Substitutions in an antibody Fv against a NIPSNAP domain-containing protein

The target is a NIPSNAP domain-containing protein, or one domain of it: MNPKPIVDHRTYTIRPRGMAEFLDVFERLAMPVLLRHLGRPLAFYTSCIGPLNQVVHLWGYDSLDDFEKRALARDSDPDFREYLQSSAHLVIAQETRIIRPVRFQSLL

The starting binder is an antibody Fv: VH: QVQLQESGPGLVKPSQTLSLTCSFSGFSFDKDYSRVGWIRQPSGKGLEWLAHISDDDYIVYNPSLKSRLTISKDTSKNQVSLKITSVTAADTAVYFCAHSGVILTGFEYWGQGTLVTVSS VL: DIQMTQSTSSLSASVGDRVTITCRASQSIHKALNWYQQKPGKAVKLLIYYASNLGSGVPSRFSGSGSGTDYTLTISSLQQEDFATYFCQQFRSQHPTFGQGTKLEIK

In silico complex, binder last:
């Protein structure tokens, strides 16, 4: 399996007691536009223990140029703006970082 | 396996409160963020969504009926209840409860439905 | 709220026919659309989710397509067990709404 060489690791902190609403908004408004421009996420999780009220989600890209191109297309889509407006009251913080896979021989 | 079963009074007089219970198994409101919803179907007519509730008490009501509806859950009994106040003949229908995953598609698992008739 | 219209309320067909059922939204729903099958005395079954994905255990003769406001359910070769009522449902808004249904009858 060839993992994506560039991964965008995103952590959102959701307002307490807002997670079900956030996931509903994300499914209805964000996921369609994200699938259209970014493709399928590598992973999508909610926090269980540790910092509460977080979603952690991962998106793979072929290169940094691919990341920039797809991010611009997403950000320029009016449907993404609709998601941002509808979720603004739920997202209290977000962090992003670009990471690379480690290809250990024992995992191949 | 997800299973749902509705129970209700069968017959209700006009102006009274209709109370329905959905008993379920195969999922929990404990951190899975799934939803249970109520949908009704008058005889020979289409489906009308009424309400749904999820694990952190996120509730959504059909806005045309919101003033008459109350949805609640009892996670210890694996039950979701719906109340409809001030019923009329227009509330005569088969009532379904159904399960919907938070990040998945629509109502994947449905109960068999329970008929409620509003009549004097 | 978003209204869903199934312009055909009843449709007659024979076993083996290709059948197409349509559904129109009052505004763009971005493929946030499901199809359901209802038979008398049976639990409602999710056939198609997110416009084109088959539900669990759904035969491959069922398919869905569409975008924007216009969506279709197709049965490629109708079988005896496919005679039922079919509903579309949008989940673009937080208030799901259903089409009024299309009843598929034996010709």
């Amino acid at each position: 399996m060839n993992p994506k060489p560039i991964v965008d690791h995103r952590t959102y902190t959701i307002r307490p007691r807002g997670m079900a609403e956030f996931l509903d908004v994300f499914e209805r408004l964000a996921m369609p536009v994200l699938l259209r421009h970014l493709g399928r996420p590598l992973a999508f999780y909610t926090s269980c223990i540790g910092p509460l009220n977080q979603v952690v989600h991962l998106w793979g890209y072929d290169s940094l140029d691919d990341f920039e191109k797809r991010a611009l297309a997403r950000d320029s889509d009016p449907d993404f703006r609709e998601y941002l407006q509808s979720s603004a009251h739920l997202v209290i913080a977000q962090e992003t970082r670009i990471i690379r896979p480690v290809r250990f021989q024992s995992l191949l | 396996q997800v299973q749902l079963q509705e129970s209700g009074p069968g017959l209700v007089k006009p102006s009274q409160t209709l109370s329905l219970t959905c008993s379920f198994s195969g999922f929990s409101f404990d951190k899975d963020y799934s939803r249970v919803g109520w949908i009704r179907q008058p005889s020979g007519k289409g489906l009308e969504w009424l309400a749904h509730i999820s694990d952190d008490d996120y509730i959504v009501y059909n806005p045309s009926l919101k003033s008459r509806l109350t949805i609640s859950k009892d996670t210890s009994k694996n039950q979701v209840s719906l109340k409809i106040t001030s019923v009329t003949a227009a509330d005569t229908a088969v009532y379904f409860c159904a399960h919907s995953g938070v990040i998945l598609t629509g109502f994947e698992y449905w109960g068999q439905g329970t008929l409620v008739t509003v009549s004097s | 709220d978003i209204q869903m219209t199934q312009s055909t309320s009843s449709l007659s067909a024979s076993v083996g026919d290709r059948v197409t059922i349509t559904c129109r939204a009052s505004q763009s729903i971005h493929k946030a659309l499901n199809w359901y099958q209802q038979k008398p005395g049976k639990a409602v079954k999710l056939l198609i989710y997110y416009a084109s994905n088959l539900g669990s255990g759904v035969p491959s003769r069922f398919s869905g397509s569409g975008s924007g406001t216009d969506y279709t359910l197709t049965i490629s070769s109708l079988q005896q067990e496919d005679f039922a009522t079919y509903f579309c449902q949008q989940f673009r808004s937080q208030h799901p709404t259903f089409g009024q249904g299309t009843k598929l009858e034996i010709k």

The site is mostly helical, running from target Arg17 to Leu35 and taking in Thr46, Asp79 and Glu82. Residues labelled heavy or light belong to the binder, numbered sequentially along each chain. Every structure and outcome here is computed, and nothing has been measured.

At the start, heavy Tyr33 rests against target Met19, Ala20, Leu23 and Thr46. Heavy Asp56 hydrogen bonds to the backbone of target Ala20, and heavy Tyr58 covers target Ala20, Glu21 and Asp24. Light Arg92 engages target Arg28, Leu29 and Glu82. Each mutant is built from and compared with the incumbent, the best design so far.

Problem. Would the light Phe91 to Tyr mutant be predicted to bind less well than the incumbent?

Solution. No, it is predicted to bind better, and it becomes the incumbent. Either ring at this CDR-L3 position only grazes target Glu27 and Arg28. A hydroxyl may suit those charged surroundings, but the contacts do not explain the gain.

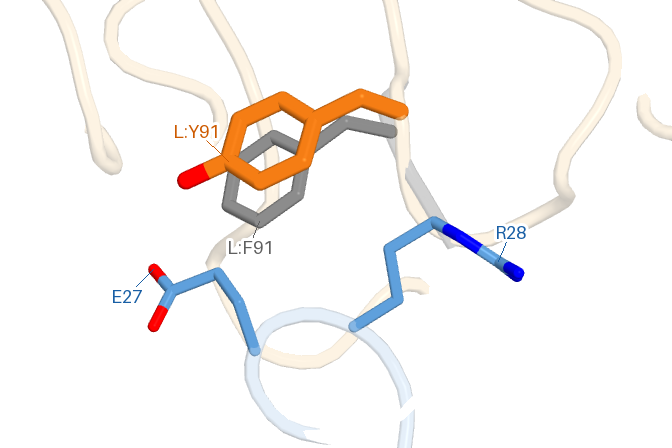
Light Phe91 to Tyr, with the old side chain gray, the new one orange, and target Glu27 and Arg28 blue. Here and below, any dashes link polar atoms that lie close in one sampled model; some don't hold up in repeat predictions, and the text doesn't count them.

Problem. Does light Gln94 to Tyr make a better or a worse predicted binder?

Solution. A worse one, by prediction, so the incumbent stays. This CDR-L3 glutamine brushes target Arg28, whereas tyrosine presses against both Val25 and Arg28. The added contact brings no benefit, perhaps because the ring is awkward to accommodate.

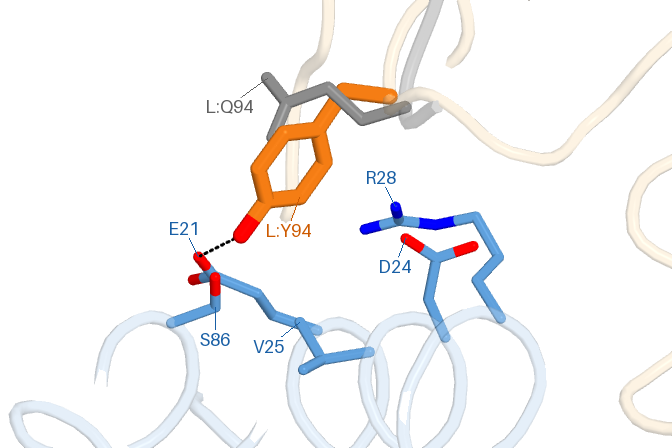
Light Gln94 to Tyr, with target Glu21, Asp24, Val25, Arg28 and Ser86.

Problem. If the binder carried light Tyr50 to Met, would its modelled binding get stronger?

Solution. No, modelled binding stays about the same, and tyrosine is retained. Its ring, in CDR-L2, just reaches target Leu35, while methionine makes no lasting contact. That glancing touch seems to contribute little.

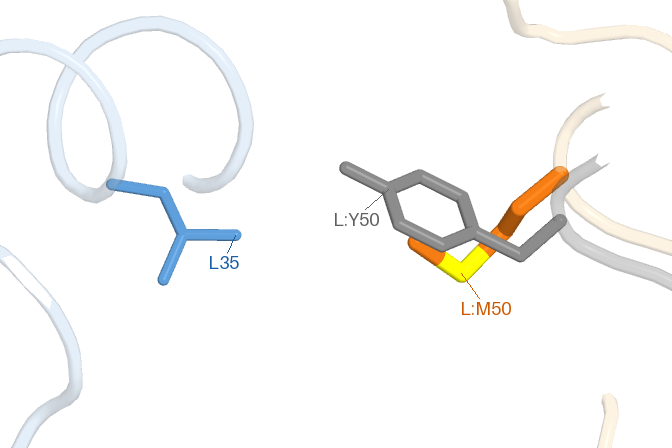
Light Tyr50 to Met, with target Leu35.

Problem. After light Arg92 to Trp, how well is the binder expected to bind?

Solution. It is expected to bind far less well, and the mutant is dropped. The CDR-L3 arginine makes backbone hydrogen bonds with target Arg28, leans on Leu29 and, in this incumbent, forms salt bridges with Asp79 and Glu82. The mutant cannot be placed reliably on the target. Losing the positive charge beside those carboxylates is a likely cause, although the bulky indole may also matter.

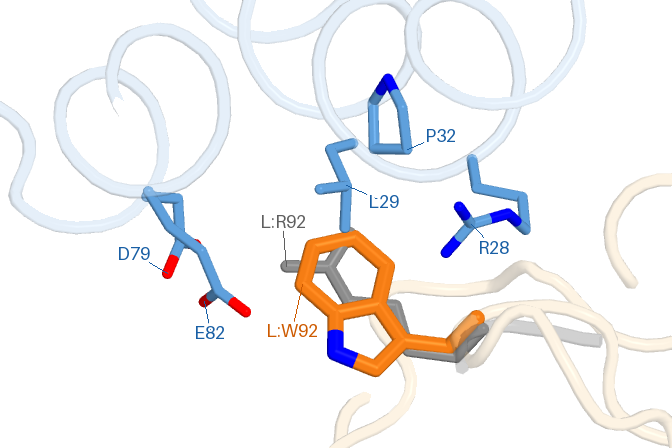
Light Arg92 to Trp, with target Arg28, Leu29, Pro32, Asp79 and Glu82.

Problem. Would the heavy Tyr58 to Arg mutant be predicted to bind less well than the incumbent?

Solution. Yes, predicted binding is far weaker, and tyrosine stays. Its ring, in CDR-H2, lies over target Ala20, Glu21 and Asp24, while the mutant yields no trustworthy complex. Nearby acids make arginine look attractive, but opposite charge apparently cannot replace a ring lying against the helix.

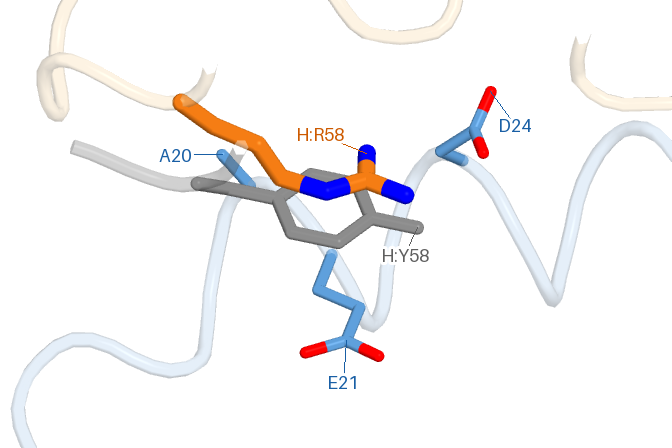
Heavy Tyr58 to Arg, with target Ala20, Glu21 and Asp24.

Problem. Does heavy Ser54 to Gly make a better or a worse predicted binder?

Solution. A worse predicted binder, so serine is kept. Its faint contact with target Ala20 disappears, and heavy Tyr33 also loses its packing against that alanine. Glycine makes a backbone more flexible, so it may loosen CDR-H2 and its neighbours.

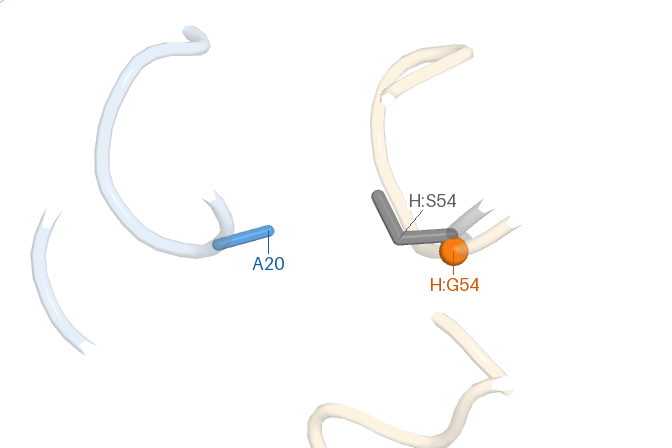
Heavy Ser54 to Gly, with target Ala20.

Problem. If the binder carried heavy Leu104 to Ile, would its computed binding get stronger?

Solution. No, computed binding is comparable, and leucine remains. Neither isomer holds a steady contact with the target from this CDR-H3 position, which fits the lack of change.

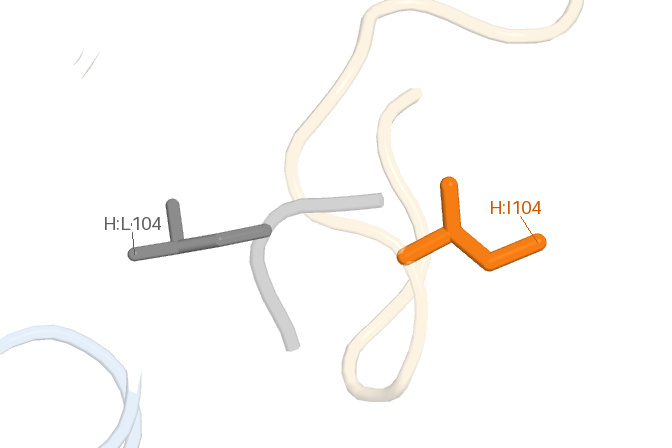
Heavy Leu104 to Ile, with the old binder laid onto the new pose and no target residue close enough to draw.

Problem. After heavy Tyr58 to Gln, how well is the binder expected to bind?

Solution. The prediction is much weaker binding, and the incumbent stands. Glutamine keeps contact with target Glu21 but gives up Ala20 and Asp24, and heavy Asp56 stops packing against target Ala20. Light Tyr91 settles against target Arg28 without making up the loss. A slim polar chain seems a poor substitute for the ring.

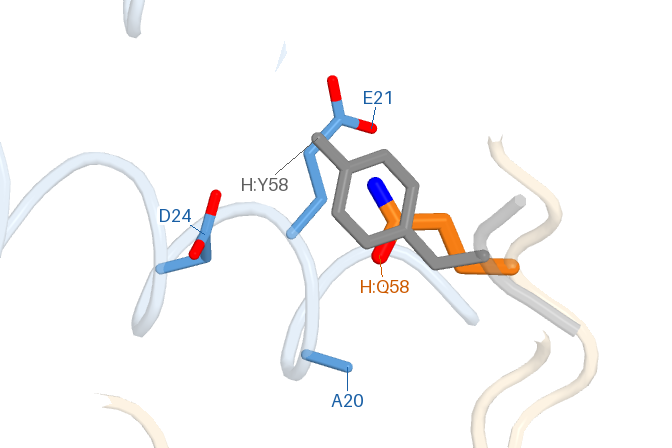
Heavy Tyr58 to Gln, with target Ala20, Glu21 and Asp24.

Problem. Would the heavy Tyr58 to Trp mutant be predicted to bind less well than the incumbent?

Solution. No, it is predicted to bind better, and tryptophan is carried forward. The indole covers target Ala20, Glu21 and Asp24 as tyrosine does, and heavy Leu104 now meets target Leu23. A broader aromatic face plausibly seats the heavy chain more snugly on this helix.

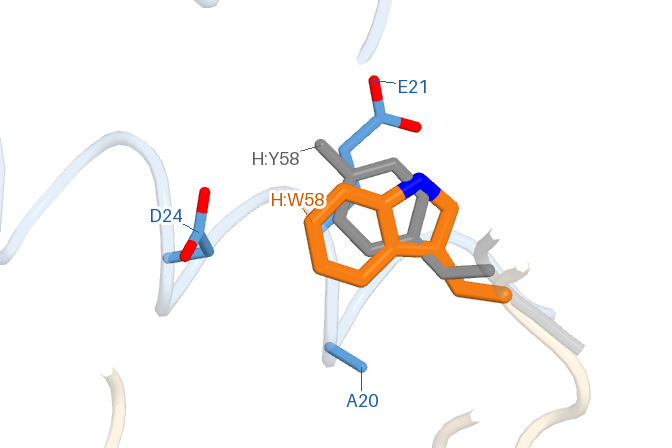
Heavy Tyr58 to Trp, with target Ala20, Glu21 and Asp24.

Problem. Do heavy Ile103 to Leu, heavy Thr105 to Ser and light Ala32 to Asn together make a better or a worse predicted binder?

Solution. A better one, by prediction, and all three join the incumbent. Heavy position 103 has no stable target contact before or after. Nearby in CDR-H3, threonine's contact with target Glu27 gives way to a serine that hydrogen bonds to Asp24 and touches Arg28, while heavy Leu104 picks up target Glu27. In CDR-L1, where alanine has no lasting contact, asparagine lies against target Arg28 and hydrogen bonds to its backbone. The new hydrogen bonds may explain the gain, but no substitution can be credited alone.

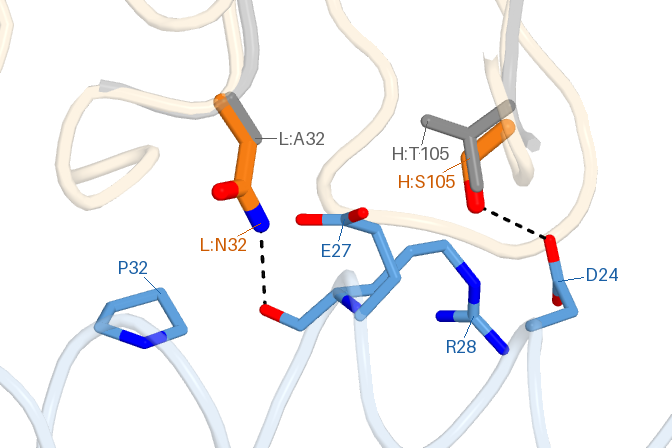
Heavy Thr105 to Ser and light Ala32 to Asn, with target Asp24, Glu27, Arg28 and Pro32.

Problem. If the binder carried heavy Asp56 to Glu, would its modelled binding get stronger?

Solution. No, modelled binding is about level, and aspartate stays. This CDR-H2 residue touches target Ala20 and hydrogen bonds to its backbone. The longer glutamate rests against target Arg17 and Met19 and bonds to the backbone of Met19 and Ala20. Backbone amides near the start of a helix welcome a carboxylate, and either length appears to serve.

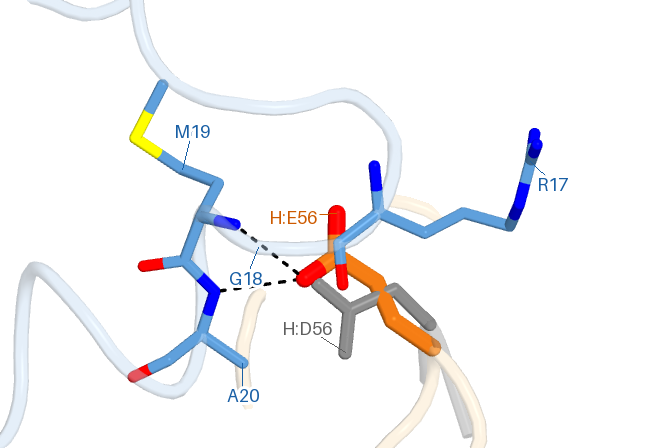
Heavy Asp56 to Glu, with target Arg17, Gly18, Met19 and Ala20.

Problem. After heavy Asp56 to Ile, light Ser93 to Trp and light Gln94 to Glu, how well is the binder expected to bind?

Solution. It is expected to bind far less well, and none is kept. In the incumbent, heavy Asp56 bonds to target Ala20, light Ser93 skims target Arg28, and light Gln94 skims target Glu21 and Arg28. The mutant has no dependable placement. Isoleucine's side chain cannot hydrogen bond, tryptophan adds bulk, and glutamate brings like charge near target Glu21, but these possible causes cannot be separated.

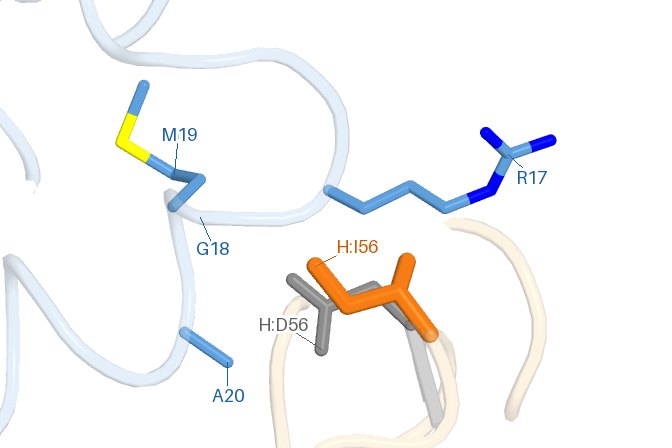
Heavy Asp56 to Ile, with target Arg17, Gly18, Met19 and Ala20.

Problem. Would a mutant with heavy Tyr33 to Val, heavy Arg35 to Tyr and heavy Ser105 to Asp be predicted to bind less well than the incumbent?

Solution. Yes, far less well in the prediction, and it is set aside. Its position on the target is too uncertain to read. It removes the CDR-H1 ring that covers target Met19, Ala20, Leu23 and Thr46. It also replaces the arginine that forms a salt bridge with target Asp24, and turns the serine bonded to Asp24 into a potentially repulsive acid. Any of these could contribute.

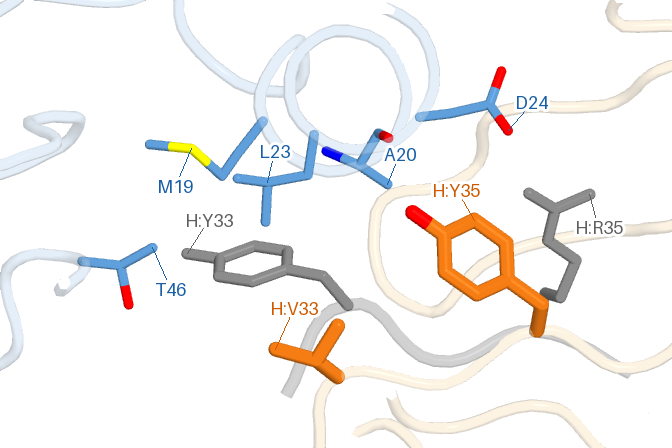
Heavy Tyr33 to Val and heavy Arg35 to Tyr, laid onto the earlier design's pose, with target Met19, Ala20, Leu23, Asp24 and Thr46.

Problem. Does heavy Trp58 to Thr make a better or a worse predicted binder?

Solution. A worse predicted binder, so tryptophan remains. Where the indole spans target Ala20, Glu21 and Asp24, threonine merely brushes Arg17 and Ala20. Heavy Asp56 also loses its hydrogen bond and packing with target Ala20, suggesting that the ring helps hold this neighbour in place.

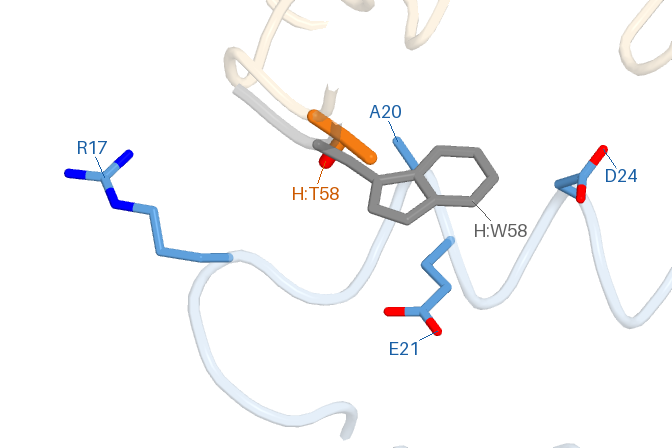
Heavy Trp58 to Thr, with target Arg17, Ala20, Glu21 and Asp24.

Problem. If the binder carried heavy Trp58 to Asn, would its computed binding get stronger?

Solution. No, computed binding weakens greatly, and the incumbent stays. The indole's broad coverage shrinks to faint contact with target Ala20 and Glu21. Heavy Leu104 leaves target Glu27, and heavy Ser105 loses its hydrogen bond to target Asp24. Again, removing the ring seems to unsettle more than one position.

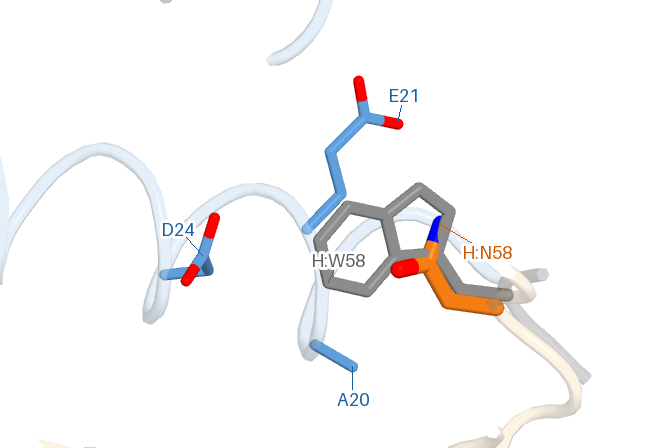
Heavy Trp58 to Asn, with target Ala20, Glu21 and Asp24.

The best design carries heavy Trp58, Leu103 and Ser105 with light Asn32 and Tyr91. Its interface is modelled with confidence, and it is predicted to bind far better than the start.

Its sequence is: VH: QVQLQESGPGLVKPSQTLSLTCSFSGFSFDKDYSRVGWIRQPSGKGLEWLAHISDDDWIVYNPSLKSRLTISKDTSKNQVSLKITSVTAADTAVYFCAHSGVLLSGFEYWGQGTLVTVSS VL: DIQMTQSTSSLSASVGDRVTITCRASQSIHKNLNWYQQKPGKAVKLLIYYASNLGSGVPSRFSGSGSGTDYTLTISSLQQEDFATYFCQQYRSQHPTFGQGTKLEIK

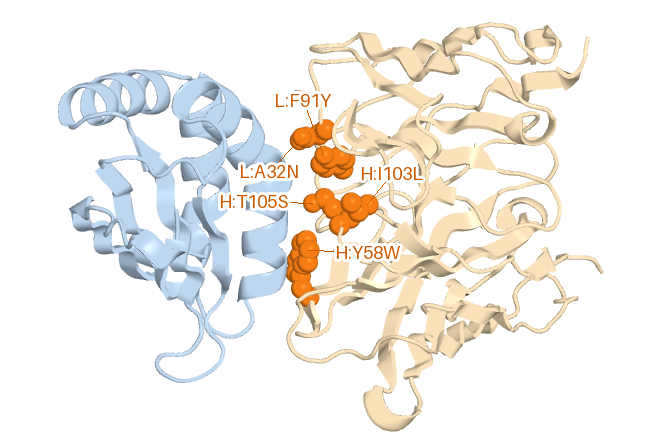
The whole final complex, with the target pale blue, the binder pale orange, and side chains that differ from the start as orange spheres.

The predictions favor a large aromatic at heavy 58, over target Ala20, Glu21 and Asp24, with tryptophan ahead of tyrosine. They favor arginine at light 92, near target Glu82, and tyrosine over phenylalanine at light 91, and they accept either acid at heavy 56. With evidence only from combined substitutions, they also favor heavy Tyr33 on the patch around target Met19 and Leu23, heavy Arg35 and Ser105 as partners for target Asp24, and light Asn32 at the backbone of target Arg28. They disfavor the nonaromatic residues tried at heavy 58, glycine at heavy 54, tryptophan at light 92 and tyrosine at light 94.